The target was a blue (type 1) copper domain-containing protein from Natrialbaceae.

Target sequence: MASNRSGRRAFVARTGVAAVGAVSAGCLGRGGDSTGDAEADAGTDESEPVVDVAEATTNDTDPDTWASVSTIRLDAFVGGWVGVEPAHIDRVENPTLVLLEGREYEFTCENRDNVKHNLAIYDAAEEVVDELATGVVADRGETASLTVEATAEMTTYICEHQPVIQRGEIEVIDPDR

Starting minibinder sequence: QNYDPEVMEENVENTIRFIKRRFGGSGDLVPAHKEYYELMKEEVEEDPYFKQLLIFVYERIKQ

Predicted complex (target, then binder):
Amino acid sequence: MASNRSGRRAFVARTGVAAVGAVSAGCLGRGGDSTGDAEADAGTDESEPVVDVAEATTNDTDPDTWASVSTIRLDAFVGGWVGVEPAHIDRVENPTLVLLEGREYEFTCENRDNVKHNLAIYDAAEEVVDELATGVVADRGETASLTVEATAEMTTYICEHQPVIQRGEIEVIDPDR
Amino acid sequence: QNYDPEVMEENVENTIRFIKRRFGGSGDLVPAHKEYYELMKEEVEEDPYFKQLLIFVYERIKQ
Repeated sequence: MASNRSGRRAFVARTGVAAVGAVSAGCLGRGGDSTGDAEADAGTDESEPVVDVAEATTNDTDPDTWASVSTIRLDAFVGGWVGVEPAHIDRVENPTLVLLEGREYEFTCENRDNVKHNLAIYDAAEEVVDELATGVVADRGETASLTVEATAEMTTYICEHQPVIQRGEIEVIDPDR
Repeated sequence: QNYDPEVMEENVENTIRFIKRRFGGSGDLVPAHKEYYELMKEEVEEDPYFKQLLIFVYERIKQ
């Protein structure tokens, strides 16, 4: 499948090397920079986002703030995901999501730019978890949704059609804290 | 479904900012665009809108 190949290739080489030696590496300590290839790509080391409508590149990751969340809405842009709901990710580019293990979440994405998009949930090996991937939303205004039960292997939400740019971190935490 | 020139212009600007951040070590973004195009070649072949977007990006950055 052509889309599978682009996703695999795009992730490997650039971000890891750049994150280690890049002159902008001073931003690597911001929350959610897993030194992973994708997070460093999507505004990890800058206070200014790529996507015009985004106002920030970091968001509140305190588990207490996320405890009441069950619905996550994201706008898909070539340039990055932009958060819509919950309010603490509103206008955040490629926001870090904090999910409680075993909780069920409704993810919804909306195409904002006429480029093909989808939403998929990946693990650290860059493999889709539990077949959690939407079909394509090809036209501005189209939406797609997933019902996601959070499991510990989930690390990433990603557009498989724009995998270099459109990806963000998922942090799954134990609700027994 | 609705083609909108303002949306395409925003896409071009977003893409240039991304290319500069990820691939632009110098002031010359033409090699950076080439590298990104090769990374995204399969998607370019599958999505005519995205292909047109990357053509407009090239035209903008070679200025």

All structures and binding outcomes described here were predicted computationally rather than measured.

## Design 1: L39->D

Binder L39, in helix 2, had no lasting contact with the target. The L39->D variant was predicted to bind less strongly. The aspartate found no partner either, but the binder shifted, separating its V7 from target D113 and its N11 from target V78. A charge in place of leucine may have disturbed how the helices sat.

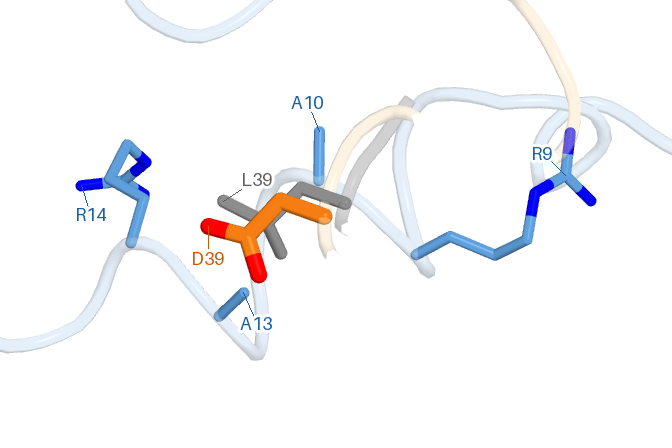
L39->D near target R9, A10, A13 and R14, with the old side chain gray, the new one orange and target residues blue. Throughout, dashed lines are the polar contacts of just the one model drawn; a bond that most other predictions lack is treated as absent in the text.

## Design 2: R17->L

In helix 1, binder R17 lay against target V50, hydrogen-bonded to its backbone and formed a salt bridge with target D52. Under R17->L, predicted affinity went down. Leucine still touched V50 in a shifted pose, but could make neither polar interaction, which probably explained the loss.

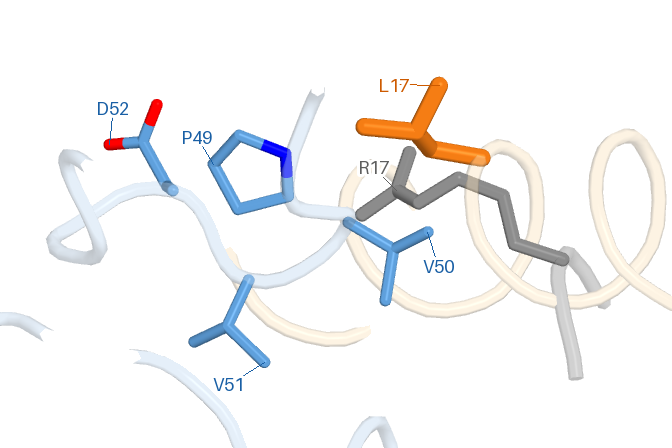
R17->L beside target P49, V50, V51 and D52.

## Design 3: Y36->F

Binder Y36, in helix 2, only grazed target Q162 and I165. Against the baseline, modelled binding deteriorated with Y36->F. Phenylalanine settled against I165, but the binder moved and traded contacts, losing that between its F18 and target V164, among others. The rearrangement may have cost more than it returned.

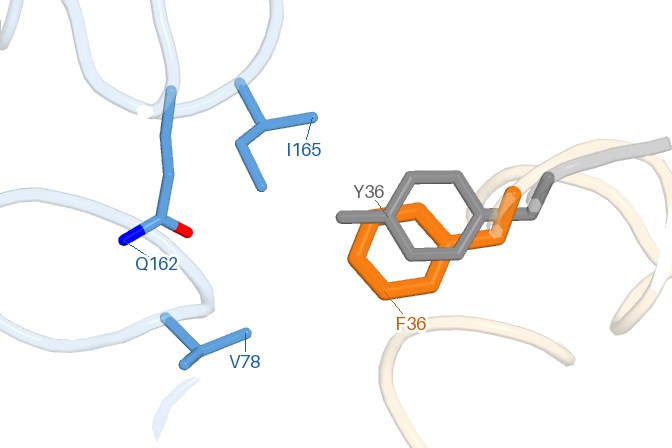
Y36->F with target V78, Q162 and I165.

## Design 4: E42->Y

Binder E42, in helix 2, brushed target S6. Relative to the baseline, E42->Y seemed to leave predicted complex formation about the same, and it was not kept. Tyrosine made no stable contact, suggesting that this position lay outside the working interface.

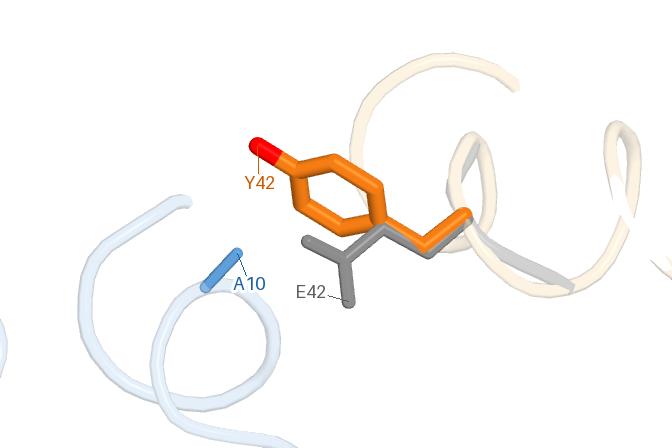
E42->Y near target A10, with the old binder laid onto the new pose.

## Design 5: R22->E + E46->D + D47->K + L53->F

Binder R22 skimmed target T15 and V164, binder E46 and D47 hydrogen-bonded with target K116, and binder L53 rested on target V78. With these four swaps, the binder's predicted hold loosened greatly. No reliable pose emerged, so no single swap could be blamed, although placing a lysine next to target K116 could have caused repulsion.

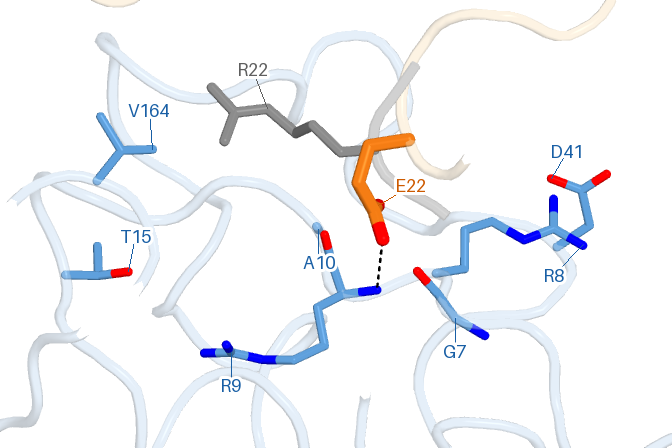
R22->E with target residues including R8, R9, T15 and V164.

## Design 6: E43->Q

Binder E43, in helix 2, leaned on target H161 and hydrogen-bonded to it. After E43->Q, the complex was expected to form about as readily, and the baseline stood. Glutamine kept the packing without the hydrogen bond, while a shift gave binder R21 new contacts along target E48, P49 and V50, perhaps compensating.

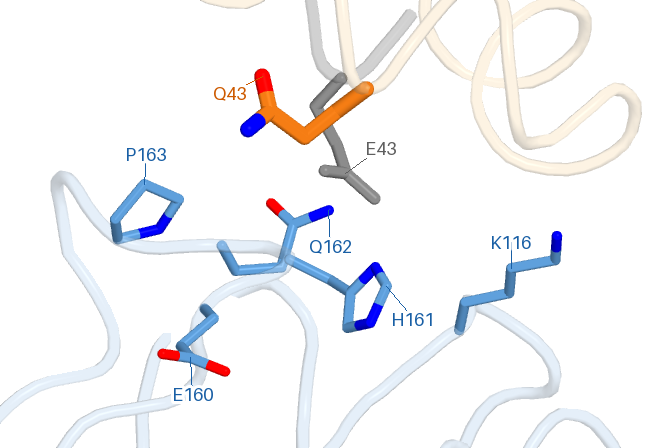
E43->Q beside target K116, H161 and Q162.

## Design 7: R22->Y

Binder R22, in helix 1, made only glancing contact with target T15 and V164. The R22->Y variant was predicted to bind more strongly and became the baseline. Tyrosine packed against target L28 and I165, nonpolar side chains that probably suited a ring better than a charge. The pose also changed: some contacts lapsed, but binder F18 reached target V78 and G79, and binder Y36 hydrogen-bonded to target Q162.

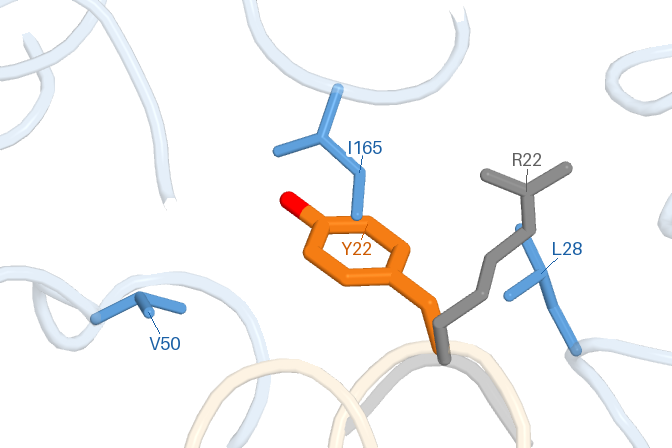
R22->Y with target L28, V50 and I165, the old binder superimposed on the new pose.

## Design 8: F18->M

Binder F18, in helix 1, now sat against target V50, V78, G79 and I165. Under F18->M, computed affinity went up, and the swap was carried forward alongside Y22. Methionine retained G79 and I165 as the pose adjusted. The contacts alone did not explain the gain; a flexible side chain may have fitted this nonpolar patch more comfortably than a rigid ring.

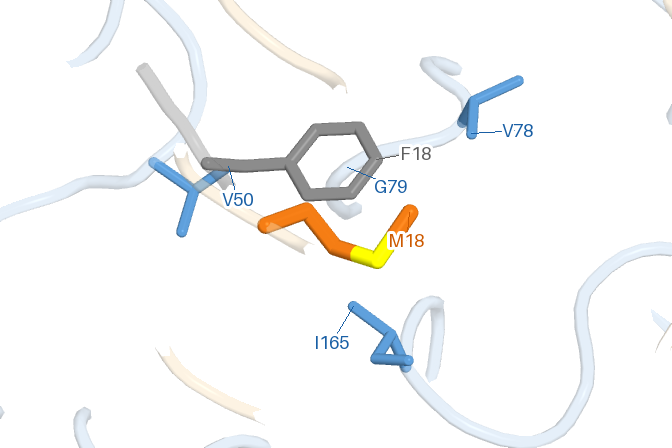
F18->M among target V50, V78, G79 and I165.

## Design 9: Y36->R

In this baseline, binder Y36 hydrogen-bonded to target Q162. Predicted binding deteriorated sharply with Y36->R. The binder shifted, and arginine lost that bond and scarcely reached target V78. A flexible, charged side chain was apparently a poor substitute for the aromatic ring.

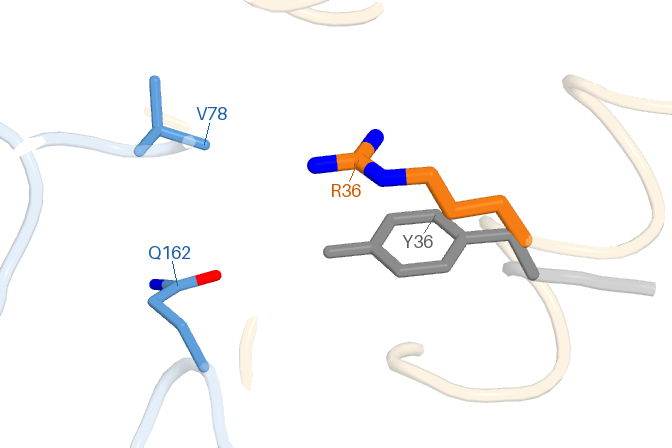
Y36->R near target V78 and Q162.

## Design 10: N11->M

Binder N11, in helix 1, touched target D113 and hydrogen-bonded to its backbone. Relative to the baseline, N11->M seemed to disfavor the modelled complex. Methionine lay against target F77 and D113 without the hydrogen bond, and the shifted binder lost the salt bridge from its R17 to target D52. Extra packing apparently could not replace a small polar anchor.

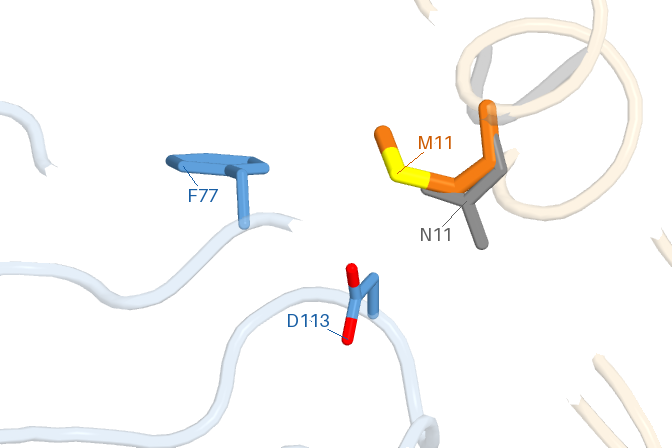
N11->M beside target F77 and D113, with the old binder overlaid on the new pose.

## Design 11: Y49->F

Binder Y49, in helix 3, rested on target N114 and V115. With Y49->F, the binder's computed hold loosened. Phenylalanine touched the same residues, so the hydroxyl seemed to matter for a reason the contacts did not reveal.

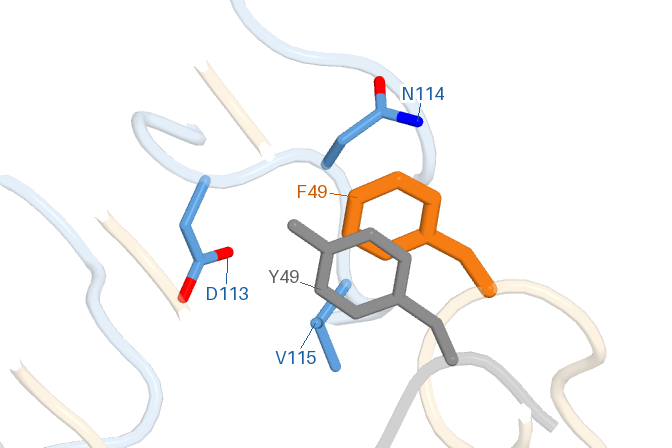
Y49->F against target D113, N114 and V115.

## Design 12: Y22->H

Binder Y22 lay against target A22 and I165 in the baseline. After Y22->H, the complex was predicted to form about as readily, and tyrosine stayed. Histidine preserved the I165 contact, and binder R21 picked up target D45. A smaller flat ring was apparently enough here.

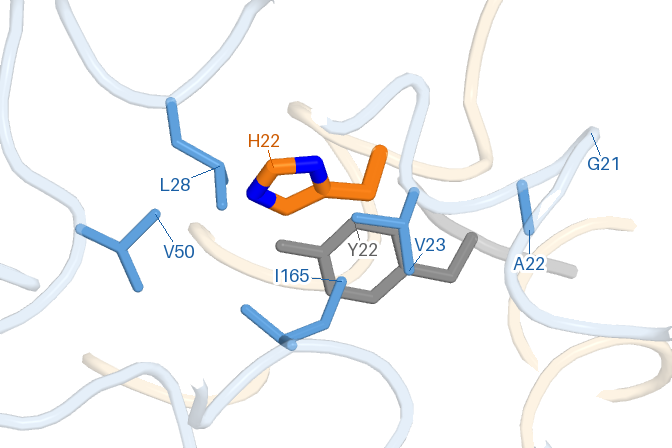
Y22->H with target A22, L28, V50 and I165.

## Design 13: Y36->T

This swap replaced binder Y36, the hydrogen-bond partner of target Q162, with threonine. The Y36->T variant was expected to bind less strongly. The pose moved, and threonine made no persistent contact. Although it also carried a hydroxyl, it was probably too short to fill the ring's place.

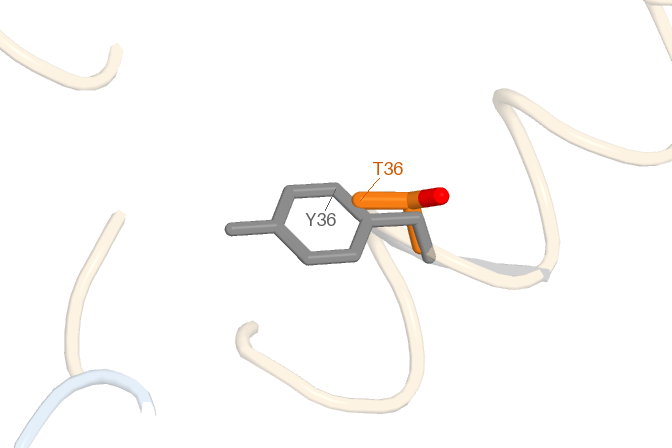
Y36->T with the old binder laid onto the new pose and no target residue close enough to draw.

## Design 14: E10->R + Y22->L + Y36->R + F50->L

Binder E10 sat near the like-charged target D52, and binder Y22 touched target A22 and I165. Binder Y36 bonded to target Q162, while binder F50 contacted target V78, V115 and Q162. Under the combined swaps, predicted affinity fell steeply.

Binder R10 gained a salt bridge to target D52, but binder R17 lost its own. Binder L22 only brushed target V164, binder R36 had no stable partner, and binder L50 kept just target V115. Removing three rings probably outweighed the new charge pair, and Y36->R had already been very costly alone.

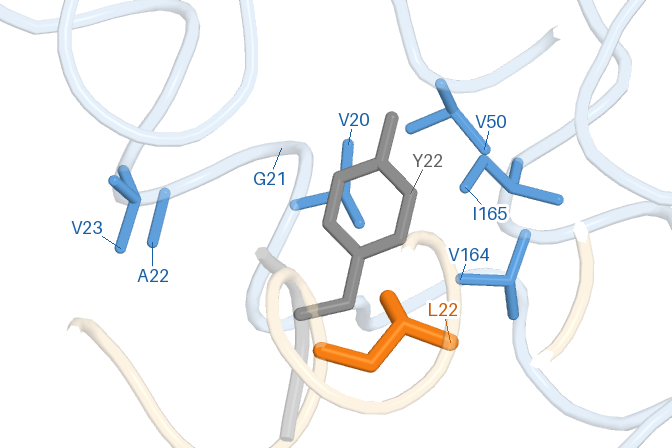
Y22->L near target A22, V50, V164 and I165.

## Design 15: M40->F

Binder M40, in helix 2, pressed against target Q162. Compared with the baseline, modelled binding deteriorated with M40->F. Phenylalanine spread across target Q162, P163, V164 and I165, but the binder shifted and its F50 left target V78. The bulkier ring may have pushed neighboring packing out of place.

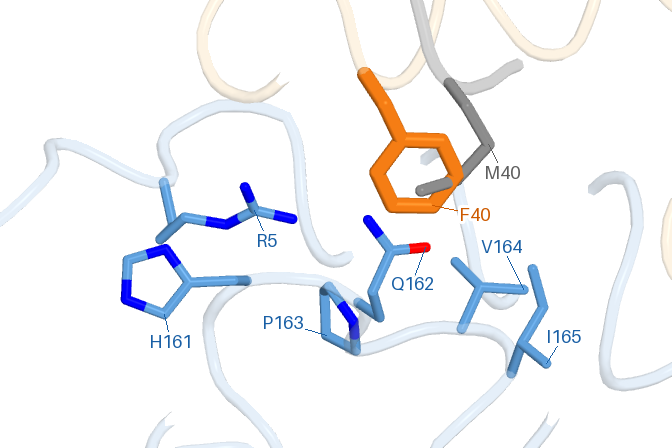
M40->F along target Q162, P163, V164 and I165.

## Design 16: Y36->F

This swap returned in a binder carrying M18 and Y22, where Y36 hydrogen-bonded to target Q162. Relative to the baseline, Y36->F seemed to leave predicted complex formation essentially unaffected, and it was not adopted. Phenylalanine merely grazed Q162. Set beside arginine and threonine, this suggested that the ring mattered more than the hydrogen bond, though the loss in design 3 showed that this tolerance depended on the surrounding sequence.

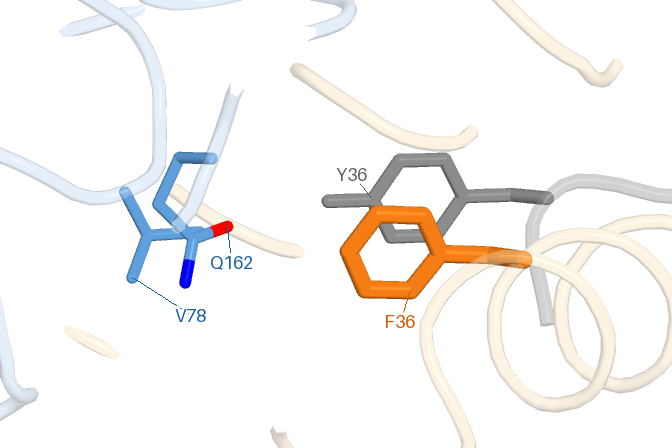
Y36->F beside target V78 and Q162.

## Design 17: H33->F + E35->R + F56->D + K62->Q

Binder E35, in helix 2, touched target R14 and formed a salt bridge with it. Binder H33 in the same helix, and F56 and K62 in helix 3, had no lasting target contacts. With these swaps, the binder's predicted hold tightened, and all four were kept.

None of the new residues engaged the target steadily. The pose shifted, bringing binder F23 onto target V164 and breaking the salt bridge between binder R17 and target D52. The benefit was probably indirect and could not be assigned to any one swap.

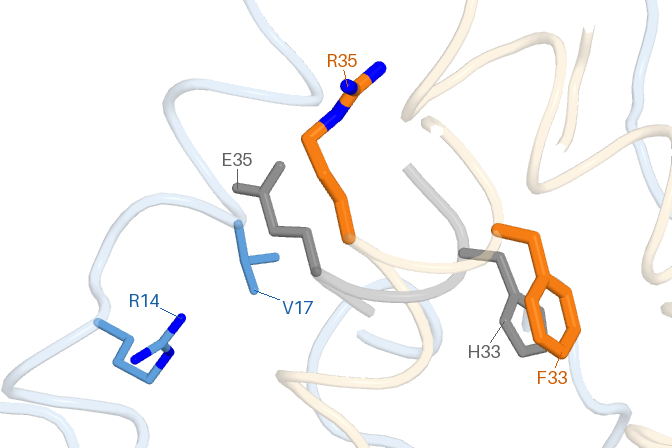
E35->R + H33->F near target R14 and V17.

## What the predictions favored

Design 17 was the best overall, with far stronger predicted binding than the start. It carried F18->M + R22->Y + H33->F + E35->R + F56->D + K62->Q.

Final sequence: QNYDPEVMEENVENTIRMIKRYFGGSGDLVPAFKRYYELMKEEVEEDPYFKQLLIDVYERIQQ

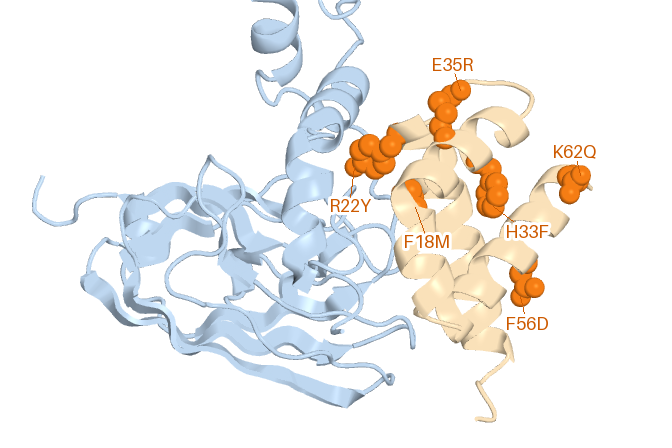
The final complex, with the target pale blue, the binder pale orange and side chains that differ from the start as orange spheres.

The predictions favored nonpolar coverage around target I165, using a flexible methionine at binder position 18 and a flat ring, tyrosine or histidine, at 22. Elsewhere on helix 1 they favored polar side chains that reached the target backbone: binder N11 to target D113, and binder R17 to target V50. Binder N14 and R21 made similar bonds but were never varied.

On helix 2, the preference was for an aromatic ring at binder position 36, leucine at 39 beside target V164, and methionine at 40 against target Q162 and P163. Either glutamate or glutamine at 43 served against target H161. Binder E46 and D47 held target K116, while binder Y49 and F50 covered the surface around target V115, with tyrosine preferred at 49.

The predictions argued against hydrophobic replacements at binder positions 11 and 17, arginine or threonine at 36, aspartate at 39 and phenylalanine at 40. Extra contacts and salt bridges were unreliable guides: the favored binder combined well-fitted packing with hydrogen bonds to the backbone of the target's loops.